# Fitting a minibinder to cyclic pyranopterin monophosphate synthase

This site on cyclic pyranopterin monophosphate synthase posed a mixed chemical problem. It offered a helix with hydrophobic side chains, lysines at either end, and a neighboring strand with backbone groups available for hydrogen bonding. A binder had to cover the greasy surface without stranding the polar groups around it. All structures and binding effects here were computed, not measured, and may be mistaken.

Target sequence: MLTHIDTNGNAQMVDITEKNITQRLALATGLINMKYETLSLIQSQGHKKGDVLTVAKIAGIQAAKNTSNLIPLCHPISITGIEINFIIDMSASSITCTAKVECAGQTGVEMEALAAVSICLLTIYDMCKAVDRGMCISEIKLLEKSGGKAGDWMAR

Starting binder, 66 residues: GGSFSNLKFRLNDNTDLTPKELIEVARKFIKELEEDPESTGYSPEELKRLIRFLENFIDDLEKELQ

The predicted pose of the binder on its target:
Amino acid sequence: MLTHIDTNGNAQMVDITEKNITQRLALATGLINMKYETLSLIQSQGHKKGDVLTVAKIAGIQAAKNTSNLIPLCHPISITGIEINFIIDMSASSITCTAKVECAGQTGVEMEALAAVSICLLTIYDMCKAVDRGMCISEIKLLEKSGGKAGDWMAR
Amino acid sequence: GGSFSNLKFRLNDNTDLTPKELIEVARKFIKELEEDPESTGYSPEELKRLIRFLENFIDDLEKELQ
């Protein structure tokens, strides 16, 4: 137990009861642009072996679970839910990834959501780079967070 | 249950996958990659790495289910 001031006026333990266990949520997004033919290939293989998007989702789940191993100031967090979705836009030749991460804990899951999106998109890049080295990952950002002591937040 | 037992993996059709079902998806992927590796378009080294990653993912999920 950390306290602030002892009877001699010295600083001591900080009050850790500030951080309550609450239901925490974060939603992140990111974009990967590619050639039309690359995206067509991904779409045509969506239900077959070598399914890029399913592999990317698995990689994103693993990244969210292991974020504290990659981001030095992140604490280990027990995630209670992960939802990863892709939106394919053939006219823009892009895939949008969203990651919604949930936990019951004392800290938020924003970094876990951002890491999930980032690794999903890197996995798509890695698996398709033989046919398209010009793919571009962009617009990785937090869309919303909720349930923390600082309150809810949403991107404009 | 444990922290991972409540984890949901959602597909585009809004069907939730339990951790056990996600393990089954990953195992099926490994089997498909092994049965016809030349049809994947990936090199033997790339396939070996992908299969290793999927095996490690399965192991992590199995440990959390125990």

The binder began with two helices against the target's helical face and a short strand paired with the target's at I82. At each step, a script made one or two changes to the running best, and the result was compared with that design.

## The strand's flanking loops and the helical face

The first step, N12Y, left computed binding about level. The binder's N12 had only grazed the target's K57, N85 and F86. Tyrosine found no lasting partner despite its larger surface, and the binder shifted position. The starting design remained the running best.

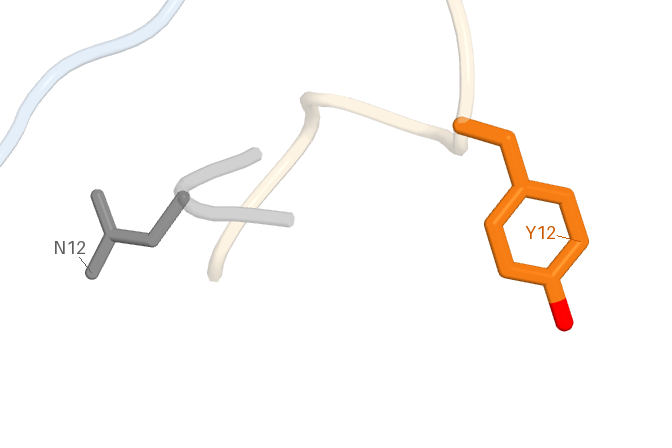
N12Y, with the old binder laid onto the new pose and no target residue near enough to draw; close-ups show old side chains in gray, new ones in orange and target residues in blue. Throughout, dashed lines are the polar contacts of just the one model drawn; the text follows the consensus of the predictions, so the two can differ.

L7I also made little difference to the calculation and was not kept. Leucine in this binder loop had rested on the target's T80 and G81. Isoleucine offered the same hydrophobic bulk, branched closer to the backbone, but the complex could not be placed reliably.

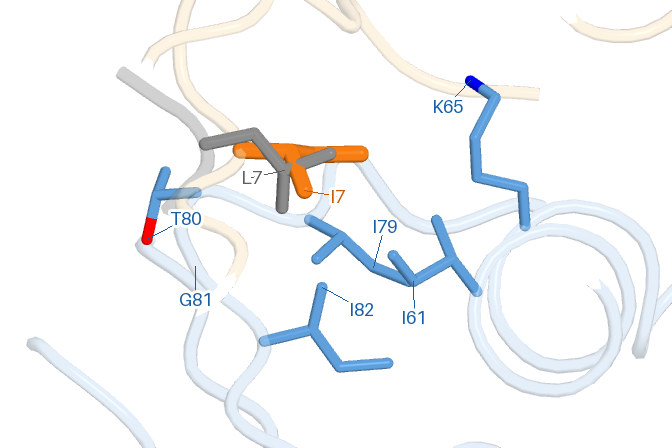
L7I near the target's I79, T80 and G81.

With E32L+L54F, computed binding went down. The binder's E32 had lain against the target's K49, and L54 against I58. Removing an acid beside a lysine could have hurt, as could crowding a ring against I58. The variant's pose was too uncertain to tell, and both changes were dropped.

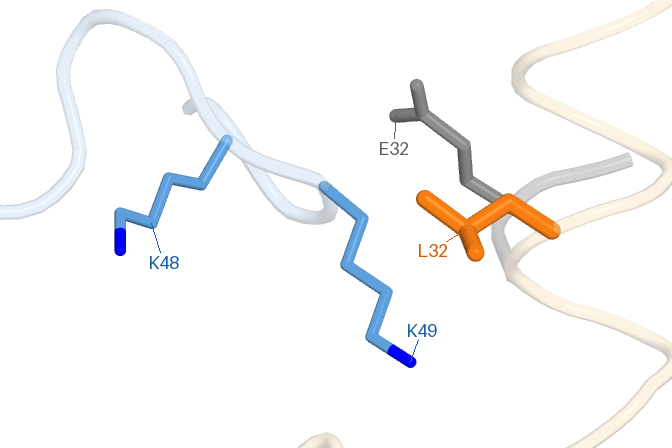
E32L laid onto the earlier pose, beside the target's K48 and K49.

F57D was disfavored by the calculation. From the binder's second helix, F57 had covered the target's I58, I61 and Q62. No dependable pose emerged with aspartate, which probably left that surface poorly covered and put a charge where shedding water would be costly.

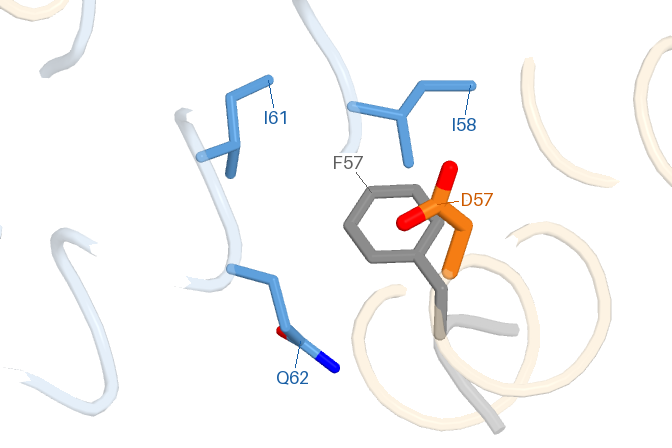
F57D laid onto the earlier pose, facing the target's I58, I61 and Q62.

## The binder's strand

Computed binding held roughly steady with R10A+N56F. Alanine gave up the salt bridge and packing between the binder's R10 and the target's E83, while F56 merely brushed the target's Q62, as asparagine had. The pose moved, and the binder's D60 gained a salt bridge to the target's K65, which may have offset the loss. Neither change was retained.

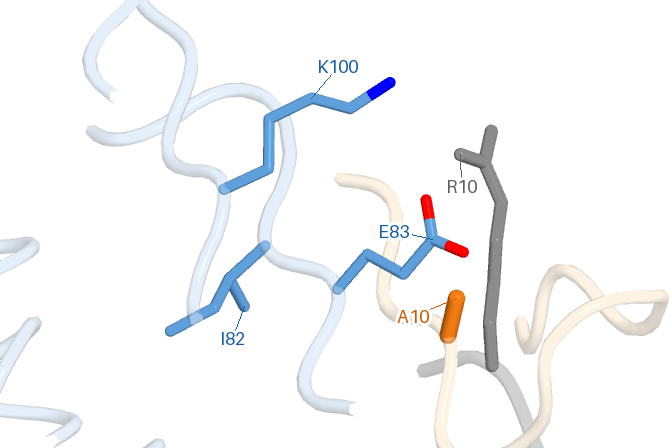
R10A near the target's I82, E83 and K100.

The calculation was similarly indifferent to S3A+F9I. The binder's S3 had skimmed the target's S78, I79 and T80, and F9 had packed against I61. Isoleucine preserved the hydrophobic character of position 9, though an uncertain pose left its contacts unknown. The running best stayed the same.

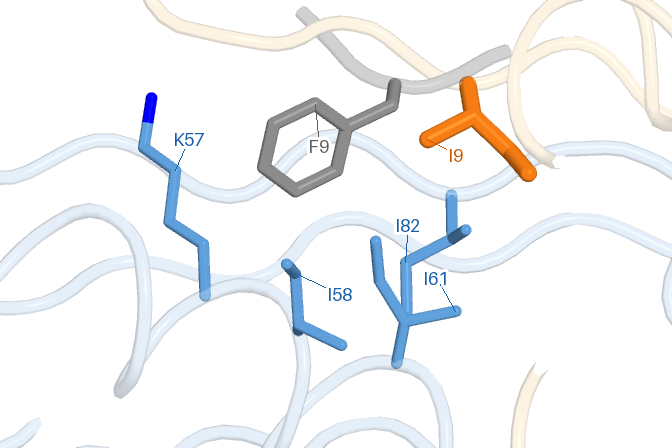
F9I among the target's K57, I58, I61 and I82.

F9S+D36W sent computed binding down. Small, polar serine replaced the ring that had met the target's I61, and bulky tryptophan replaced an acid next to the target's K49. Either could have been responsible, and there was no trustworthy pose to consult. The pair was discarded.

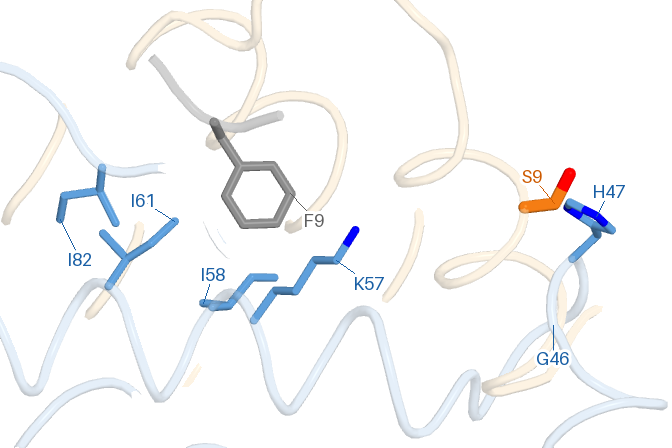
F9S laid onto the earlier pose, near the target's K57, I58, I61 and I82.

## The second helix and the loop before it

The next step, Y42L, lowered computed binding. Tyrosine had reached from a binder loop to the target's G50 and M127. The leucine variant had no reliable pose, but its shorter side chain and lack of a polar tip suggested that hydrophobicity alone was not enough here.

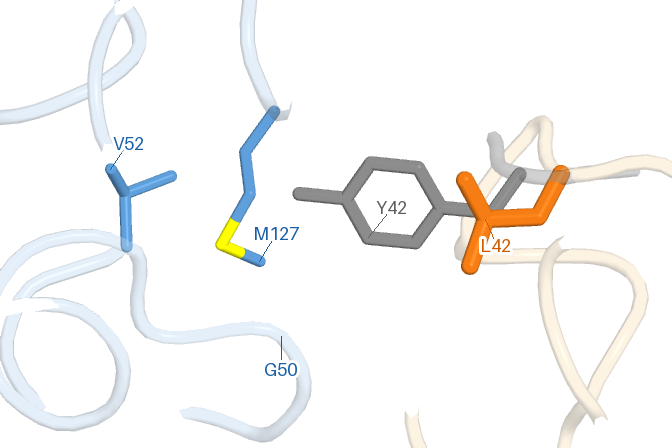
Y42L laid onto the earlier pose, near the target's G50, V52 and M127.

The calculation disfavored F57V+E64L. Valine offered much less surface than the ring spanning the target's I58, I61 and Q62, and leucine could not reproduce the salt bridge from the binder's E64 to the target's K65. Both were plausible costs, although the pose remained unresolved.

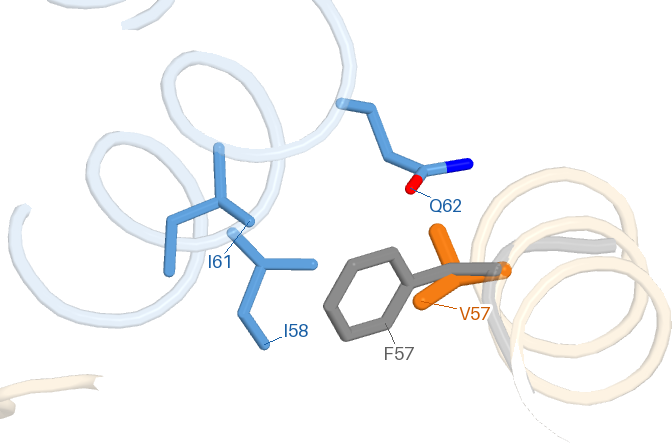
F57V opposite the target's I58, I61 and Q62.

Computed binding fell with L50D. The binder's leucine had packed on the target's V55, and the variant could not be positioned with confidence. As with F57D, the likely problem was a short, charged side chain facing a hydrocarbon partner.

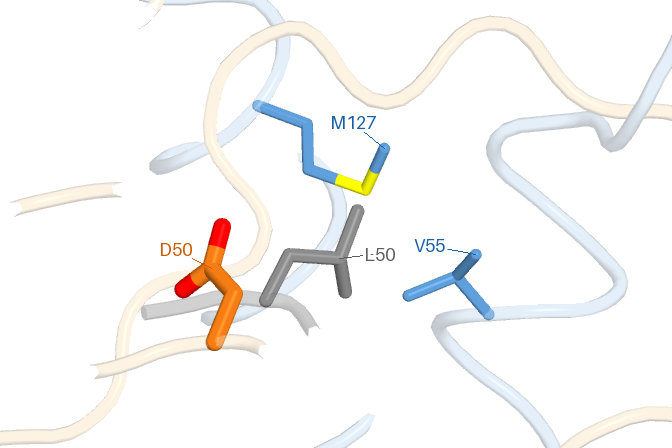
L50D near the target's V55 and M127.

Y42N+F57V was also disfavored. It shrank two of the binder's aromatic residues, one facing the target's G50 and M127 and the other facing I58, I61 and Q62. The pose was again uncertain and the two effects could not be separated. The starting design was still the running best.

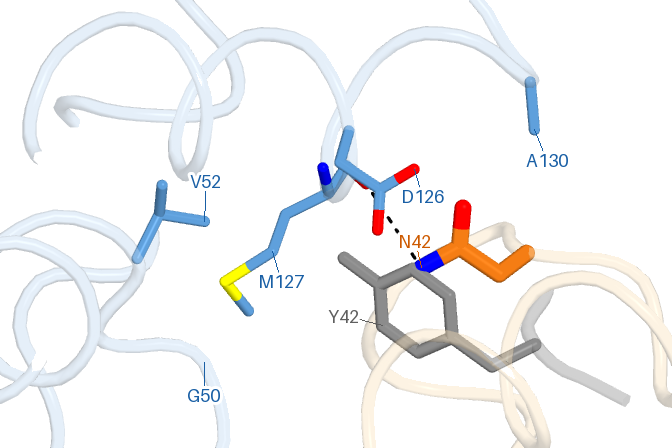
Y42N near the target's G50, D126, M127 and A130.

## The N-terminal loop and the first helix

With L7T, computed binding went up sharply. Threonine kept leucine's packing on the target's T80 and G81, added packing on I79, and hydrogen-bonded to the I79 backbone. Nearby, the binder's G2 gained a backbone hydrogen bond with the target's K65, and its F4 settled against I61 and I79.

Isoleucine, which branches at the same carbon, had brought no such gain. That pointed to threonine's hydroxyl, perhaps helped by its smaller size, as an anchor for the loop. The L7T design became the running best.

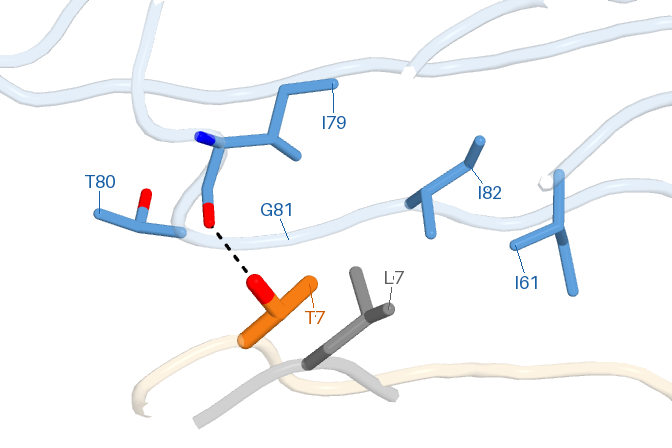
L7T beside the target's I79, T80 and G81.

D13G+A26I was favored by the calculation, and both changes were carried forward. Neither original residue had made steady contact. Now I26 reached from the binder's first helix to the target's I58, while G13 only skimmed E83. The binder's S3 also gained packing on the target's S78, and its T40 lost packing on K49. Extra hydrophobic cover for I58 was a reasonable explanation, but glycine's flexibility or the removal of an acid near E83 could have contributed.

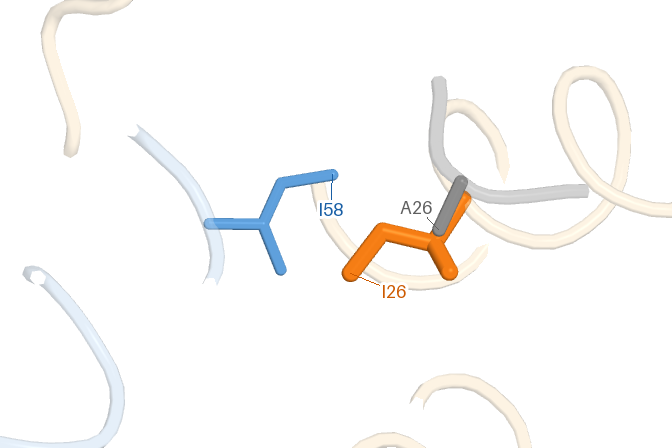
A26I next to the target's I58.

S3D+L11M produced no clear movement in computed binding and was set aside. The binder's S3 had by now formed backbone hydrogen bonds with the target's I77 and I79, whereas aspartate made only glancing contact. The bond from the binder's G1 to the target's N69 also disappeared. M11 kept leucine's backbone hydrogen bond to the target's K57. The contacts did not explain why these losses cost so little.

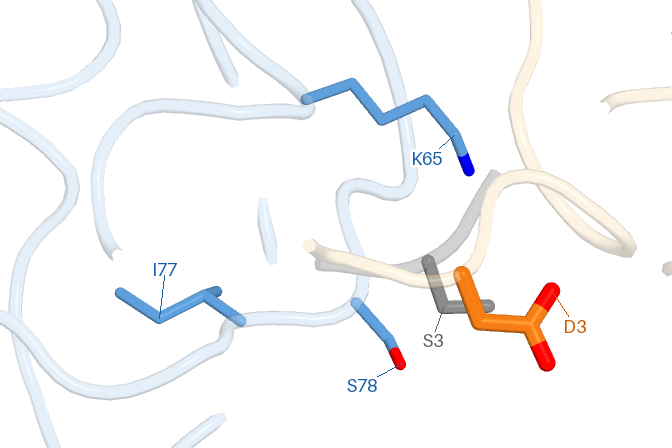
S3D near the target's K65, I77 and S78.

Computed binding rose with V25Y+E64D, making this the new running best. Tyrosine reached the target's T54, where valine had found no steady contact. The shorter D64 kept the salt bridge to the target's K65, and the binder's D60 now packed against that lysine and formed a salt bridge too. The gain could have come from the added ring, the paired acids or both.

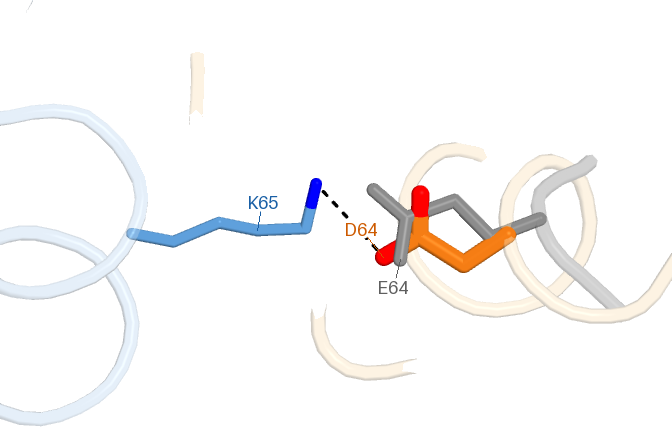
E64D beside the target's K65.

## The margins of the hydrophobic patch

F9Y+S39E brought computed binding down and was not kept. Y9 packed on the target's I61 and I82 just as phenylalanine had, and E39 barely reached K48, where serine had had no steady partner. The binder's F4 gained contact with the target's S78, but G1 and G2 lost their hydrogen bonds to N69 and K65. That loosening may have mattered, though neither change could be singled out.

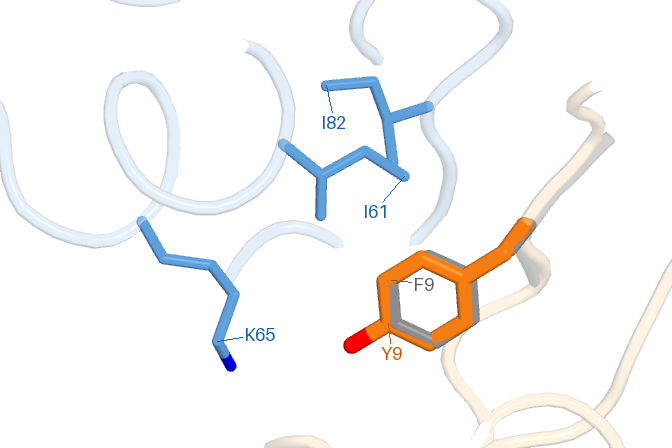
F9Y near the target's I61, K65 and I82.

Y42R+L54M came out about even in the calculation, so the running best stood. Y42 had packed on the target's G50 and M127 and hydrogen-bonded to the G50 backbone. Arginine kept the M127 packing and bonded to that residue's backbone instead, suggesting that length plus a polar tip suited this position. M54 retained leucine's contact with the target's I58 and added V55. Meanwhile, the binder's L50 lost V55 and its S3 lost the backbone bond with I79.

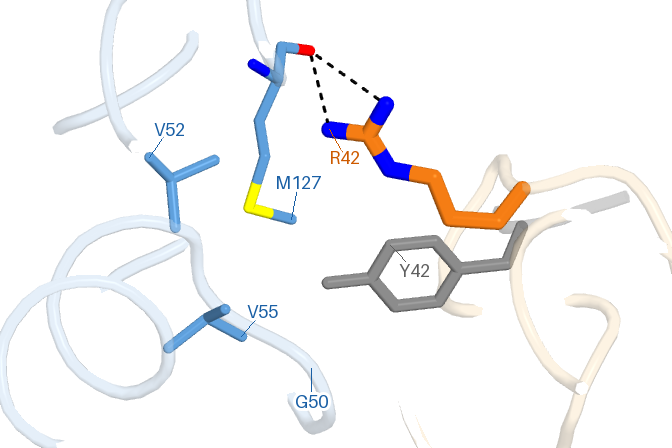
Y42R near the target's G50, V55 and M127.

The calculation went against T40F+L54K, and both changes were dropped. F40 packed on the target's K48, where threonine had only brushed K49. K54 still touched the target's I58 and formed a salt bridge with D51. However, the binder's Y25 lost its packing on T54, and Y42 its packing on G50. The new contacts apparently did not make up for these losses.

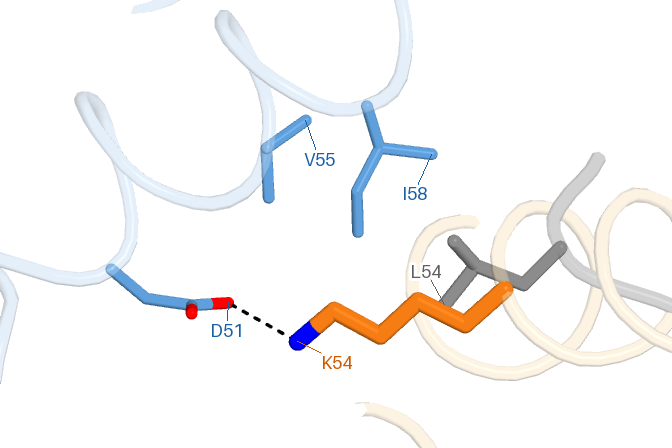
L54K near the target's D51, V55 and I58.

With L33F+L54R, computed binding declined. F33 packed on the target's D51, whereas leucine had grazed K49 and G50. R54 formed a salt bridge with D51 but gave up the packing on I58. The binder's L50 and F53 picked up the target's M127 and I58, respectively, while G1, G2 and S3 lost hydrogen bonds. Like lysine, arginine may have fitted poorly beside this hydrophobic patch, although neither was tried alone.

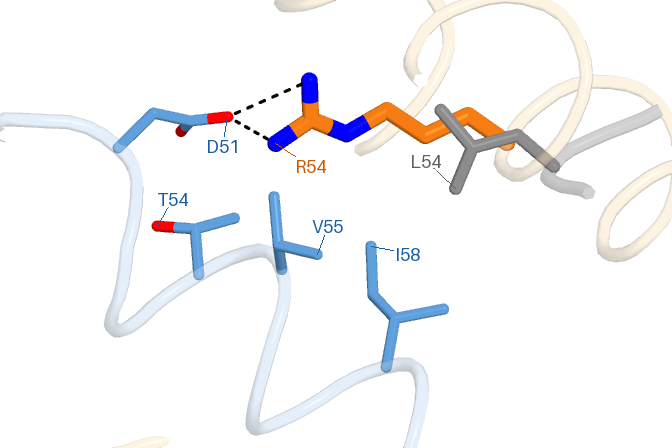
L54R near the target's D51, T54, V55 and I58.

## The whole interface

The best design overall carried L7T+D13G+V25Y+A26I+E64D. Its computed binding was far above that of the start, and its interface was predicted with confidence.

Final binder: GGSFSNTKFRLNGNTDLTPKELIEYIRKFIKELEEDPESTGYSPEELKRLIRFLENFIDDLEKDLQ

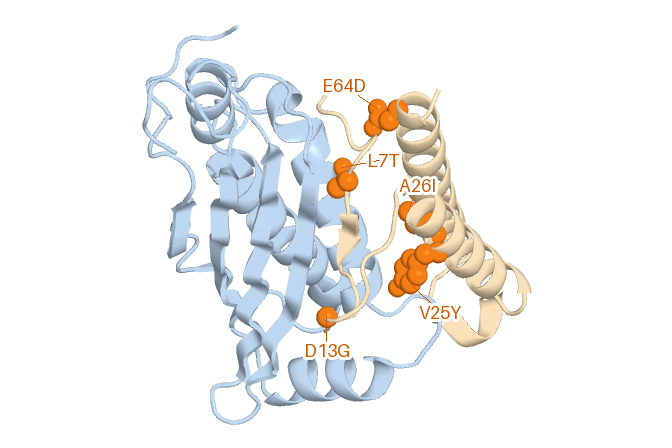
The final complex, with the target in pale blue, the binder in pale orange and side chains that differ from the start as orange spheres.

The predictions favored hydrophobic cover over the target's helix. The binder's F57 spanned I58, I61 and Q62, supported by F4 and F9 on I61, I26 and L54 on I58, F29 and L50 on V55, F53 on A59 and Q62, and Y25 on T54.

At the edges, they favored well-placed polar groups. The clearest was the binder's T7, bonded to the target's I79 backbone, with backbone pairing from residues 1–3, 8 and 10 on either side. Acids at binder positions 60 and 64 suited the target's K65, and position 42 appeared to need a long side chain able to reach the backbone at G50 or M127.

The changes to avoid, by these predictions, were aspartate at binder position 50 or 57 and leucine at 42. Judging from paired changes only, shrinking F57 to valine or placing a positive charge at 54 also looked unfavorable, even when that charge gained a salt bridge to the target's D51.